# Design review: a minibinder against a bacterial DNA repair methyltransferase

## The starting design and its site

The target was a methylated-DNA--protein-cysteine methyltransferase from Pseudomonadota, and the binder was a 72-residue miniprotein with three helices. Every structure and binding effect described here was predicted by computation, and none was measured.

Target sequence: MPSFDPSRRIVQMRIATRLGDVRLAASPTGLAGLWFDGQRHQPAEWLDGPRAWPRDADHPVLHAAARQLAEYLDGGRDRFDLPLDLAGGTPFQQAVWHALATIPHGATTSYSALARGLGRPLAVRAVGAAVGRNPVSVIVPCHRVLGAGGALTGYAGGLPRKAALLRLEGALPPGLRGVPQWPGDVDGDGDGDGDGDGGGISAVEPARAAGVAA

Starting binder sequence: SISQEEHDEKGFILIDFGFRYNKAGGKLTEKQKRFAQEQLVIVLAALRRSDNPIAARYIEEAEELQAKLAAQ

Predicted structure:
Amino acid sequence: MPSFDPSRRIVQMRIATRLGDVRLAASPTGLAGLWFDGQRHQPAEWLDGPRAWPRDADHPVLHAAARQLAEYLDGGRDRFDLPLDLAGGTPFQQAVWHALATIPHGATTSYSALARGLGRPLAVRAVGAAVGRNPVSVIVPCHRVLGAGGALTGYAGGLPRKAALLRLEGALPPGLRGVPQWPGDVDGDGDGDGDGDGGGISAVEPARAAGVAA
Amino acid sequence: SISQEEHDEKGFILIDFGFRYNKAGGKLTEKQKRFAQEQLVIVLAALRRSDNPIAARYIEEAEELQAKLAAQ
Repeated sequence: MPSFDPSRRIVQMRIATRLGDVRLAASPTGLAGLWFDGQRHQPAEWLDGPRAWPRDADHPVLHAAARQLAEYLDGGRDRFDLPLDLAGGTPFQQAVWHALATIPHGATTSYSALARGLGRPLAVRAVGAAVGRNPVSVIVPCHRVLGAGGALTGYAGGLPRKAALLRLEGALPPGLRGVPQWPGDVDGDGDGDGDGDGGGISAVEPARAAGVAA
Repeated sequence: SISQEEHDEKGFILIDFGFRYNKAGGKLTEKQKRFAQEQLVIVLAALRRSDNPIAARYIEEAEELQAKLAAQ
């Protein structure tokens, strides 16, 4: 599992966000990691152990990633403009992660549709495993992949964060079970284009109410 | 203890209310403030019964948001 071979010369930064603290990691070729604190599959020994990557507060890719993530979480950005270094993954993992990167802001897909788009329609479990090991949360948008019937199913950063990211993108339908109605909310706020199917989704279907049922 | 489903629902409520507080520039209406304060009591009571390790982080964030609302 060493997708983070020491020869990759990775440095890190910790930042606070409204989704919790985040660790960013970069190699000389690009952003190599984004993990929420305590996220599944985070490389804990390289983040905090005696062999932790050095901190570099001045690294230009880390600063650009931090700024763009803050802009995205504030609703001011739909796309990221950052060099990525996904070379730590197997060829299959990298293919999955690159396919994730094509899912537009405000759109979702299914694990089955993702597998079909990769030319591997029988590999849904393997695709799901690769999605769960995405090293660059948010920026490589694994939160946009849903289970059968649009279920949120899983997220390495936890289902509350997955739902919040989908809400931010206008891809979480109103009436999510167990969530009270905010006073003054007009439930059109997160749709993006004014109706449920009306806009700009080229590769995948928007999330539907059935997709958020437990 | 609470179910994983209830844990996830309460975690989402907390995160969503944080987003709404920030979107409002830290100036919720009185009705929204009272609603958020009431819901955060429920959220905290549930999360304190959660076996999920991330609950400790959510509890800290909920208490911080309660403090921000009280200071508004």

The binder's first helix lay across the target, with Phe12, Ile15 and Phe19 against a surface that included target Leu19, Pro160, Ala163 and Ala164. Binder Asp16 formed a salt bridge with target Arg167, and binder Arg20 formed another with target Asp185. The second helix met a target loop running through Pro180, Trp182 and Pro183, while the third contributed Arg57 and Tyr58.

Each trial applied one or two swaps to the best design so far and was compared with it. Swaps always name binder positions.

## The target loop around Trp182

Trial 1 made the swap K31M in the second helix, where the lysine had rested against target Pro183. The variant ranked far worse than the start. It could not be placed on the target with confidence, so its contacts were unknown. Methionine keeps a long chain but drops the charge, which suggested that the lysine's polar tip mattered.

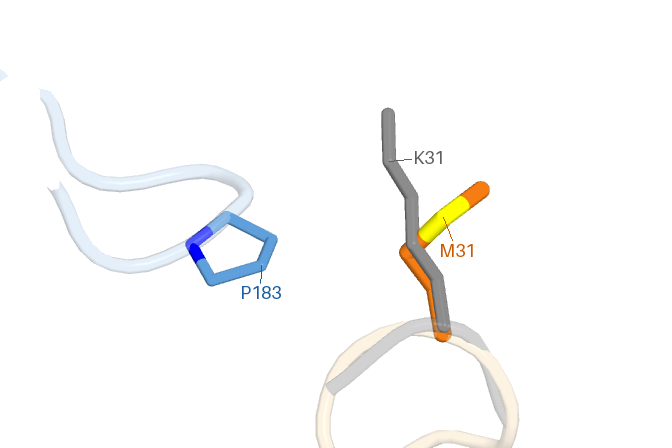
K31M near target Pro183, with the variant laid onto the earlier design's pose, the old side chain in gray, the new one in orange and the target in blue. Each close-up shows one of several predicted models, with close polar atoms joined by dashes; the discussion ignores those that don't recur across predictions.

Trial 2 tested Q39E, farther along the same helix, at a glutamine that touched target Pro180. By the model, this design was much less likely to bind, and no reliable pose emerged. Glutamate has nearly the same shape as glutamine, so the likely problem was a negative charge beside a nonpolar proline ring.

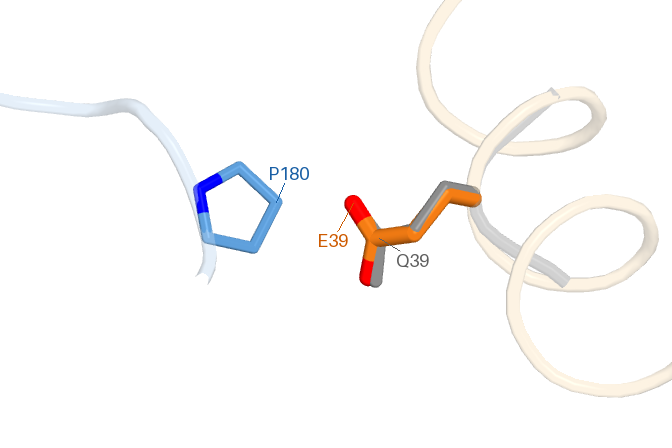
Q39E beside target Pro180, with the variant overlaid on the earlier design's pose.

Trial 3 returned to the lysine on target Pro183 with K31W. The swap was predicted to destabilize the complex greatly, and the binder's placement was again uncertain. Aromatic rings often stack well on proline, but both nonpolar replacements had fared badly here, consistent with a preference for a charged or polar residue.

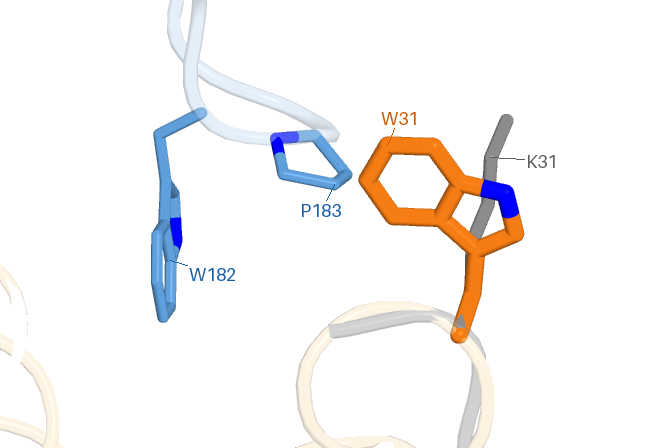
K31W with target Trp182 and Pro183, the variant superimposed on the earlier design's pose.

In trial 4, R20Y replaced a first-helix arginine that lay against target Trp182 and paired with Asp185, while sitting close to the like charge of target Arg167. It ranked worse, leaving the start as the best design so far. There was no dependable pose to inspect, but losing the salt bridge may have cost more than relieving the repulsion gained.

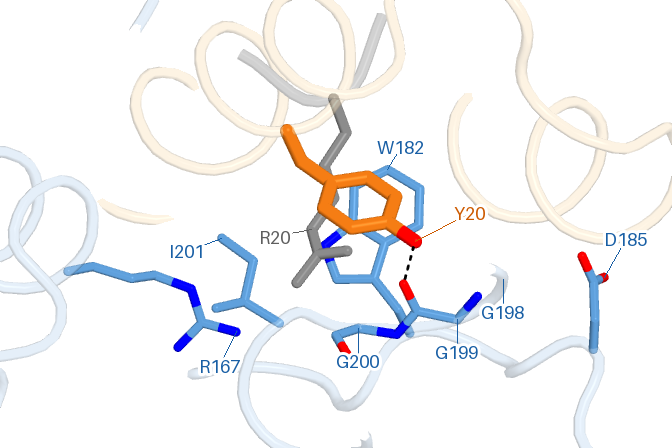
R20Y among target Arg167, Trp182, Asp185 and the stretch from Gly198 to Ile201.

Trial 5 made F17L at another first-helix residue touching target Trp182. The variant ranked better and became the best design so far. Leucine kept that contact, although binder Ala36 lost its own with Trp182 and binder Phe35 parted from target Gln181. A smaller aliphatic side chain may have fitted more easily beside the tryptophan, but the contacts alone did not explain the gain.

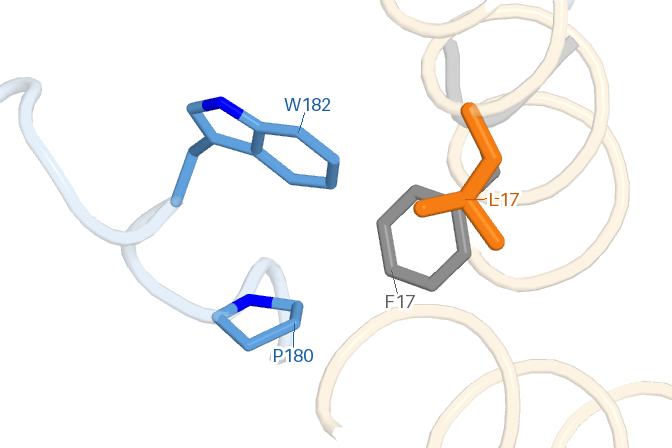
F17L next to target Pro180 and Trp182.

## The middle of the first helix

Trial 6 combined G11A and L17I. The glycine had only grazed target Pro160, and the leucine sat against target Trp182. Together the swaps were predicted to stabilize the complex, and both were carried forward. Ala11 now packed against Pro160, Ile17 stayed on Trp182, and binder Asp16 gained a hydrogen bond to that tryptophan. Binder Glu5 and Phe12 reached target Ser202 and Ile201 respectively, while binder Gln39 left target Pro180. Alanine favors a helix more than glycine does and adds nonpolar surface, but neither swap was tested alone, so the credit belonged to the pair.

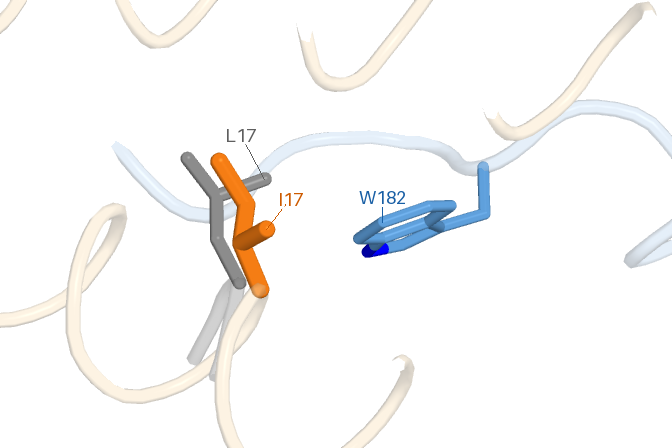
L17I beside target Trp182.

Trial 7 tested D16Q. The aspartate had lain against target Arg167, forming a salt bridge with it and a hydrogen bond with target Trp182. The model rated the variant much less likely to bind. The pose shifted, and glutamine still touched Arg167 but made neither polar interaction. A neutral amide was apparently a poor substitute for the carboxylate.

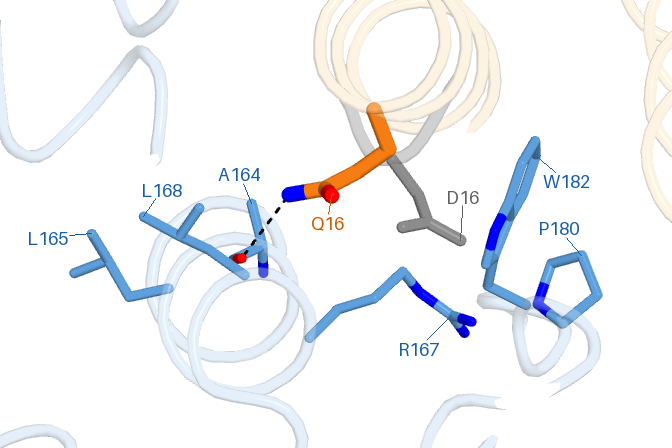
D16Q with nearby target residues including Ala164, Arg167, Pro180 and Trp182.

Trial 8 used D16Y to put an aromatic ring in the same place, between target Arg167 and Trp182. This ranked far worse. In a shifted pose, tyrosine touched target Arg167, Val179 and Trp182, without the salt bridge or hydrogen bond. The broader packing seemed unable to repay the loss of those directional interactions.

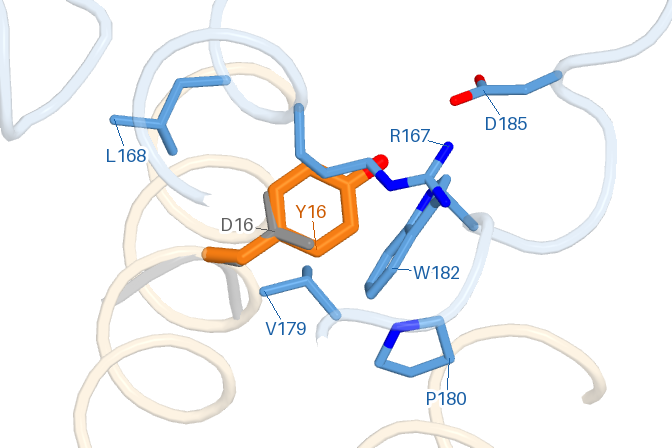
D16Y near target Arg167, Val179 and Trp182, with the old binder laid onto the new pose.

Trial 9 paired D16E, at the aspartate linking target Arg167 and Trp182, with V43I, at a second-helix valine that had no lasting target contact. A large destabilization of the complex was predicted. Glutamate retained the salt bridge but lost the packing against Arg167 and the hydrogen bond to Trp182, while Ile43 remained off the interface. The longer acid may have been unable to engage both partners, although an effect of V43I on the binder's fold could not be excluded.

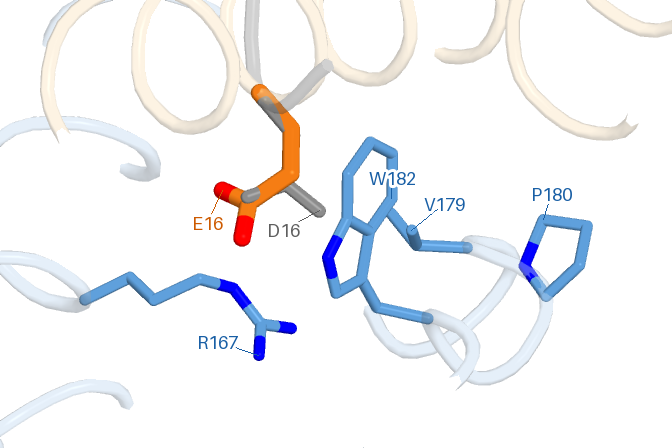
D16E among target Arg167, Val179, Pro180 and Trp182.

## The face of the second helix

In trial 10, A36E replaced a small side chain that contacted target Trp182 in the best design so far. The variant was far less likely to bind, by the model, and had no trustworthy placement. Glutamate probably brought too much bulk, along with a poorly solvated charge, into the space beside the indole ring.

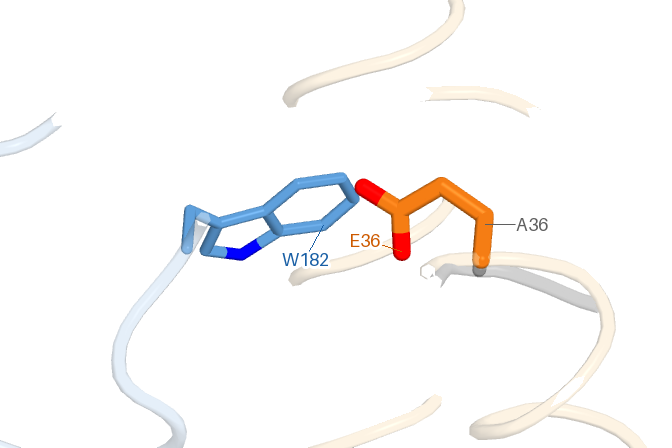
A36E beside target Trp182, with the variant set onto the earlier design's pose.

Trial 11 made F35L at the neighboring position, whose ring spanned target Pro180, Gln181, Trp182 and Pro183. It ranked worse. Leucine held on to Pro180 and Trp182 but no longer reached Gln181 or Pro183. The same substitution had helped at binder position 17, but here the broad aromatic face appeared useful for covering an extended stretch of loop.

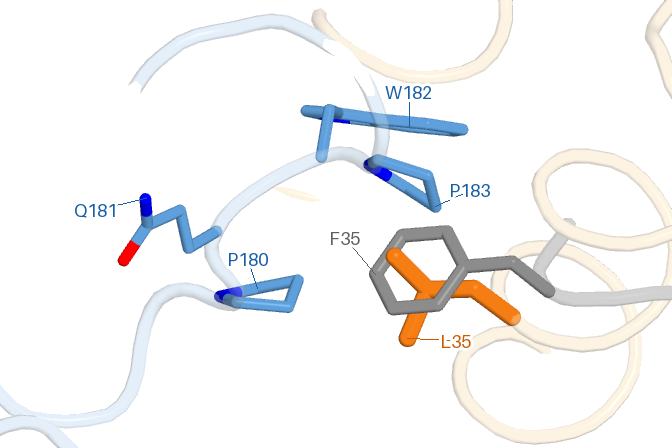
F35L along target Pro180, Gln181, Trp182 and Pro183.

## The first helix and the surface around target Pro160

Trial 12 tested F12L. The phenylalanine had nestled among target Pro160, Ala163, Ala164, Val179 and Ile201. The swap was predicted to destabilize the complex severely, and the model could not settle on a pose. Leucine is also hydrophobic, so the likely shortfall was in size and shape, since the ring had bridged a target helix and the adjacent loops.

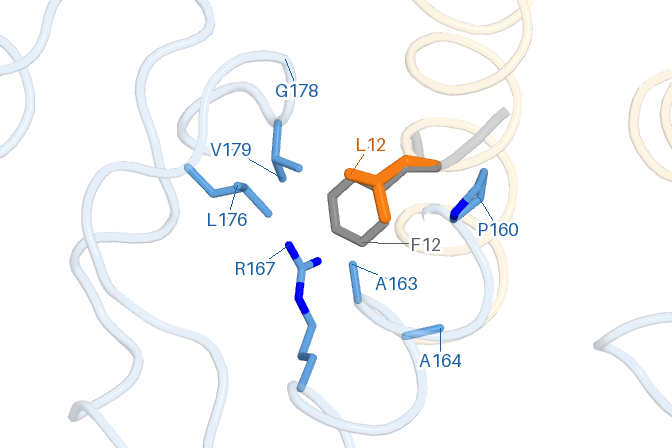
F12L with target residues including Pro160, Ala163, Ala164 and Val179.

Trial 13 repeated F12L in that nonpolar patch and added R20Q, at the arginine that contacted target Trp182 and Asp185. The pair ranked far worse than the best design so far. The binder shifted, with Leu12 touching only target Ala163 and Val179, and Gln20 staying on Trp182 without the salt bridge to Asp185. Because F12L had been very damaging alone, the result said little about R20Q except that it offered no rescue.

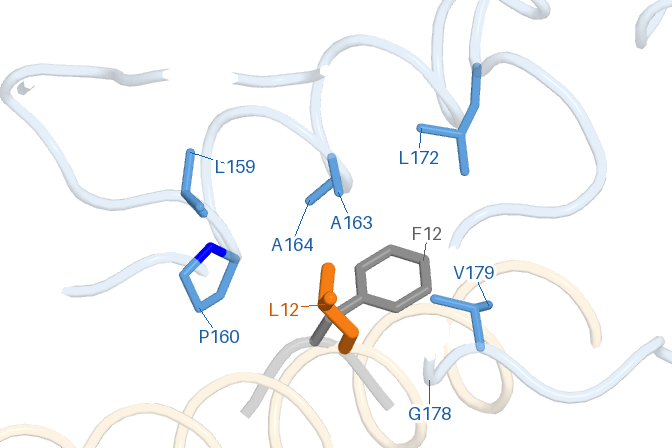
F12L in the double variant, near target Pro160, Ala163, Ala164, Leu172 and Val179.

Trial 14 made E5D near the beginning of the first helix, where glutamate formed a salt bridge with target Arg177 and touched Ser202. The ranking was essentially unchanged, and Glu5 was kept. Aspartate preserved the Ser202 contact but lost the salt bridge. That ion pair probably contributed little, as is common at the edge of an interface, where water competes for charged groups.

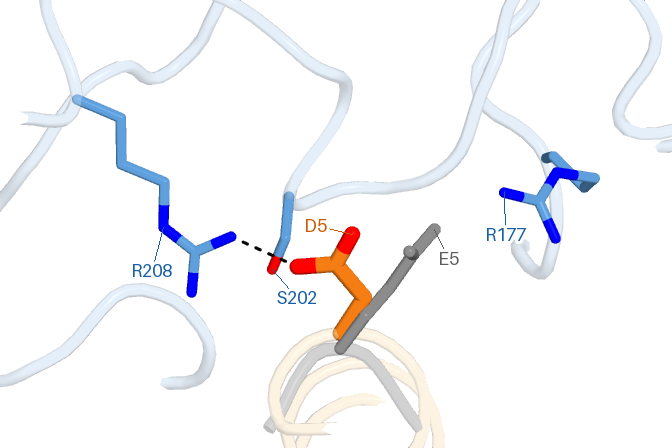
E5D with target Arg177, Ser202 and Arg208.

In trial 15, I15V shortened a side chain that lay against target Pro160 and Ala164. By the model, binding became much less likely. No pose was reliable enough to show new contacts. Valine is only one carbon smaller, so the result suggested that isoleucine's full reach was needed to meet a surface of such short side chains.

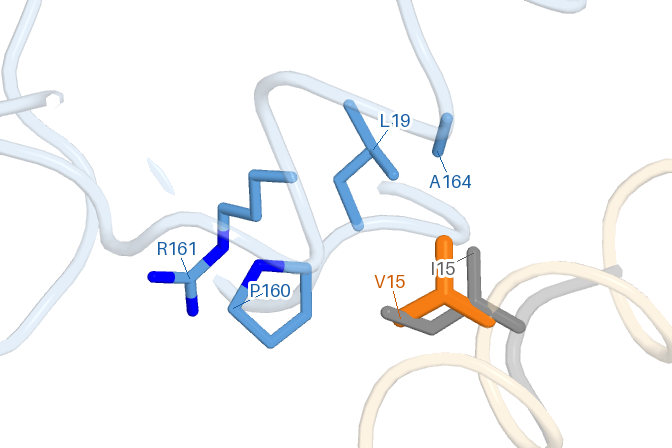
I15V among target Leu19, Pro160, Arg161 and Ala164.

Trial 16 combined Q4M and D16I. The glutamine had only brushed target Ser202, whereas the aspartate held its salt bridge to target Arg167 and hydrogen bond to Trp182. This variant ranked far worse and could not be confidently positioned. The swaps were not separated, but D16I was the likelier cause, because isoleucine can make neither polar interaction and the other variants lacking Asp16 had also fallen sharply.

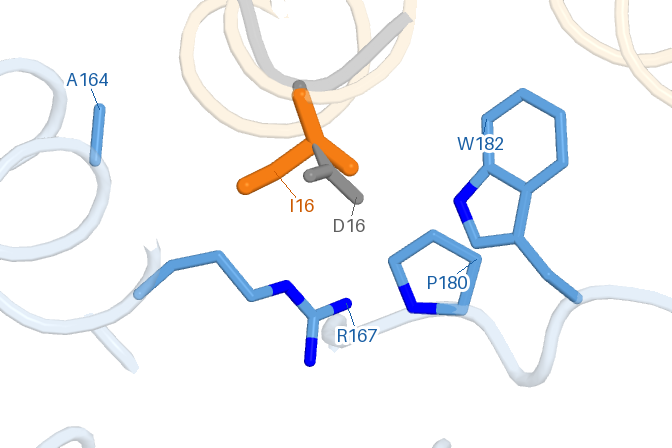
D16I near target Ala164, Arg167, Pro180 and Trp182, with the variant laid over the earlier design's pose.

Trial 17 tested A11W, at the alanine whose methyl group touched target Pro160. The model found this design more likely to bind, and it became the best design so far. Tryptophan covered Pro160 and extended to target Arg161, while binder Phe12 and Ile15 gave up their contacts with the proline. Elsewhere, binder Phe19 met target Leu73 and binder Arg57 paired with target Asp21. The indole probably helped by offering a broad face to the proline ring and the arginine side chain.

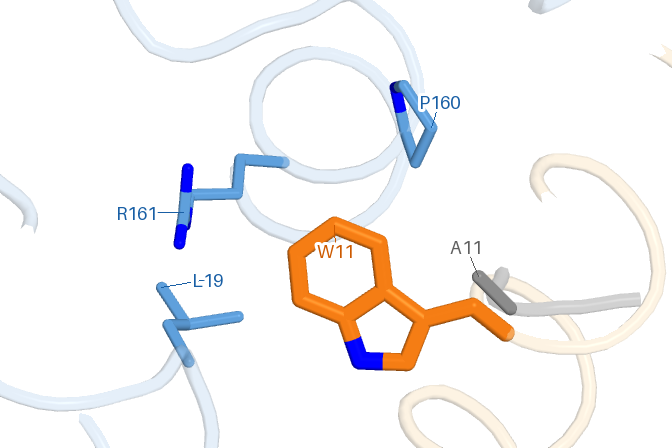
A11W with target Leu19, Pro160 and Arg161.

Trial 18 brought together F12I and I54L. Phe12 now sat against target Ala163, Ala164, Val179 and Ile201, and Ile54, in the third helix, had no persistent target contact. The swaps were predicted to destabilize the complex greatly and were not kept. Ile12 touched target Pro160, Ala163 and Val179 but missed Ala164 and Ile201, and binder Asp8 lost its hydrogen bond to target Ser202. Leu54 made no regular contact either. The result fitted a need for the aromatic ring at position 12, though I54L may have contributed.

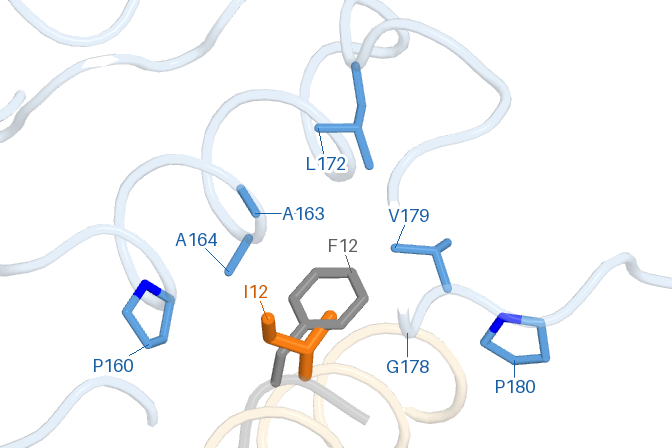
F12I with target residues including Pro160, Ala163, Ala164 and Val179.

## The interface as a whole

The best design overall came from trial 17 and ranked far better than the start. It differed by G11W, reached through alanine, and F17I, reached through leucine, and its interface was predicted with confidence.

Final binder sequence: SISQEEHDEKWFILIDIGFRYNKAGGKLTEKQKRFAQEQLVIVLAALRRSDNPIAARYIEEAEELQAKLAAQ

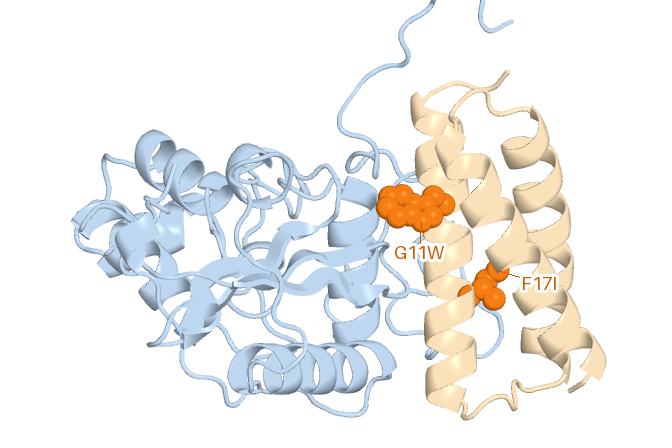
The whole final complex, with the target in pale blue, the binder in pale orange and the side chains that differ from the start as orange spheres.

The predictions favored a first helix with substantial nonpolar side chains facing the target helix around Pro160 and Ala164: tryptophan at position 11, phenylalanine at 12 and isoleucine at 15. Binder Phe19 extended that face but was never varied. Beside these, the model preferred aspartate at 16, able to engage both target Arg167 and Trp182, and arginine at 20, paired with target Asp185. Along the target's Pro180 to Pro183 loop, it favored an aliphatic residue at binder position 17, an aromatic ring at 35, a small side chain at 36 and lysine at 31.

Binder position 5 accepted either acid. The changes to avoid, by these predictions, were shrinking the nonpolar residues at 12, 15 or 35, replacing Asp16, exchanging the positive residues at 20 or 31 for uncharged ones, and placing a negative charge at 36 or 39 beside the target's Trp182 and Pro180.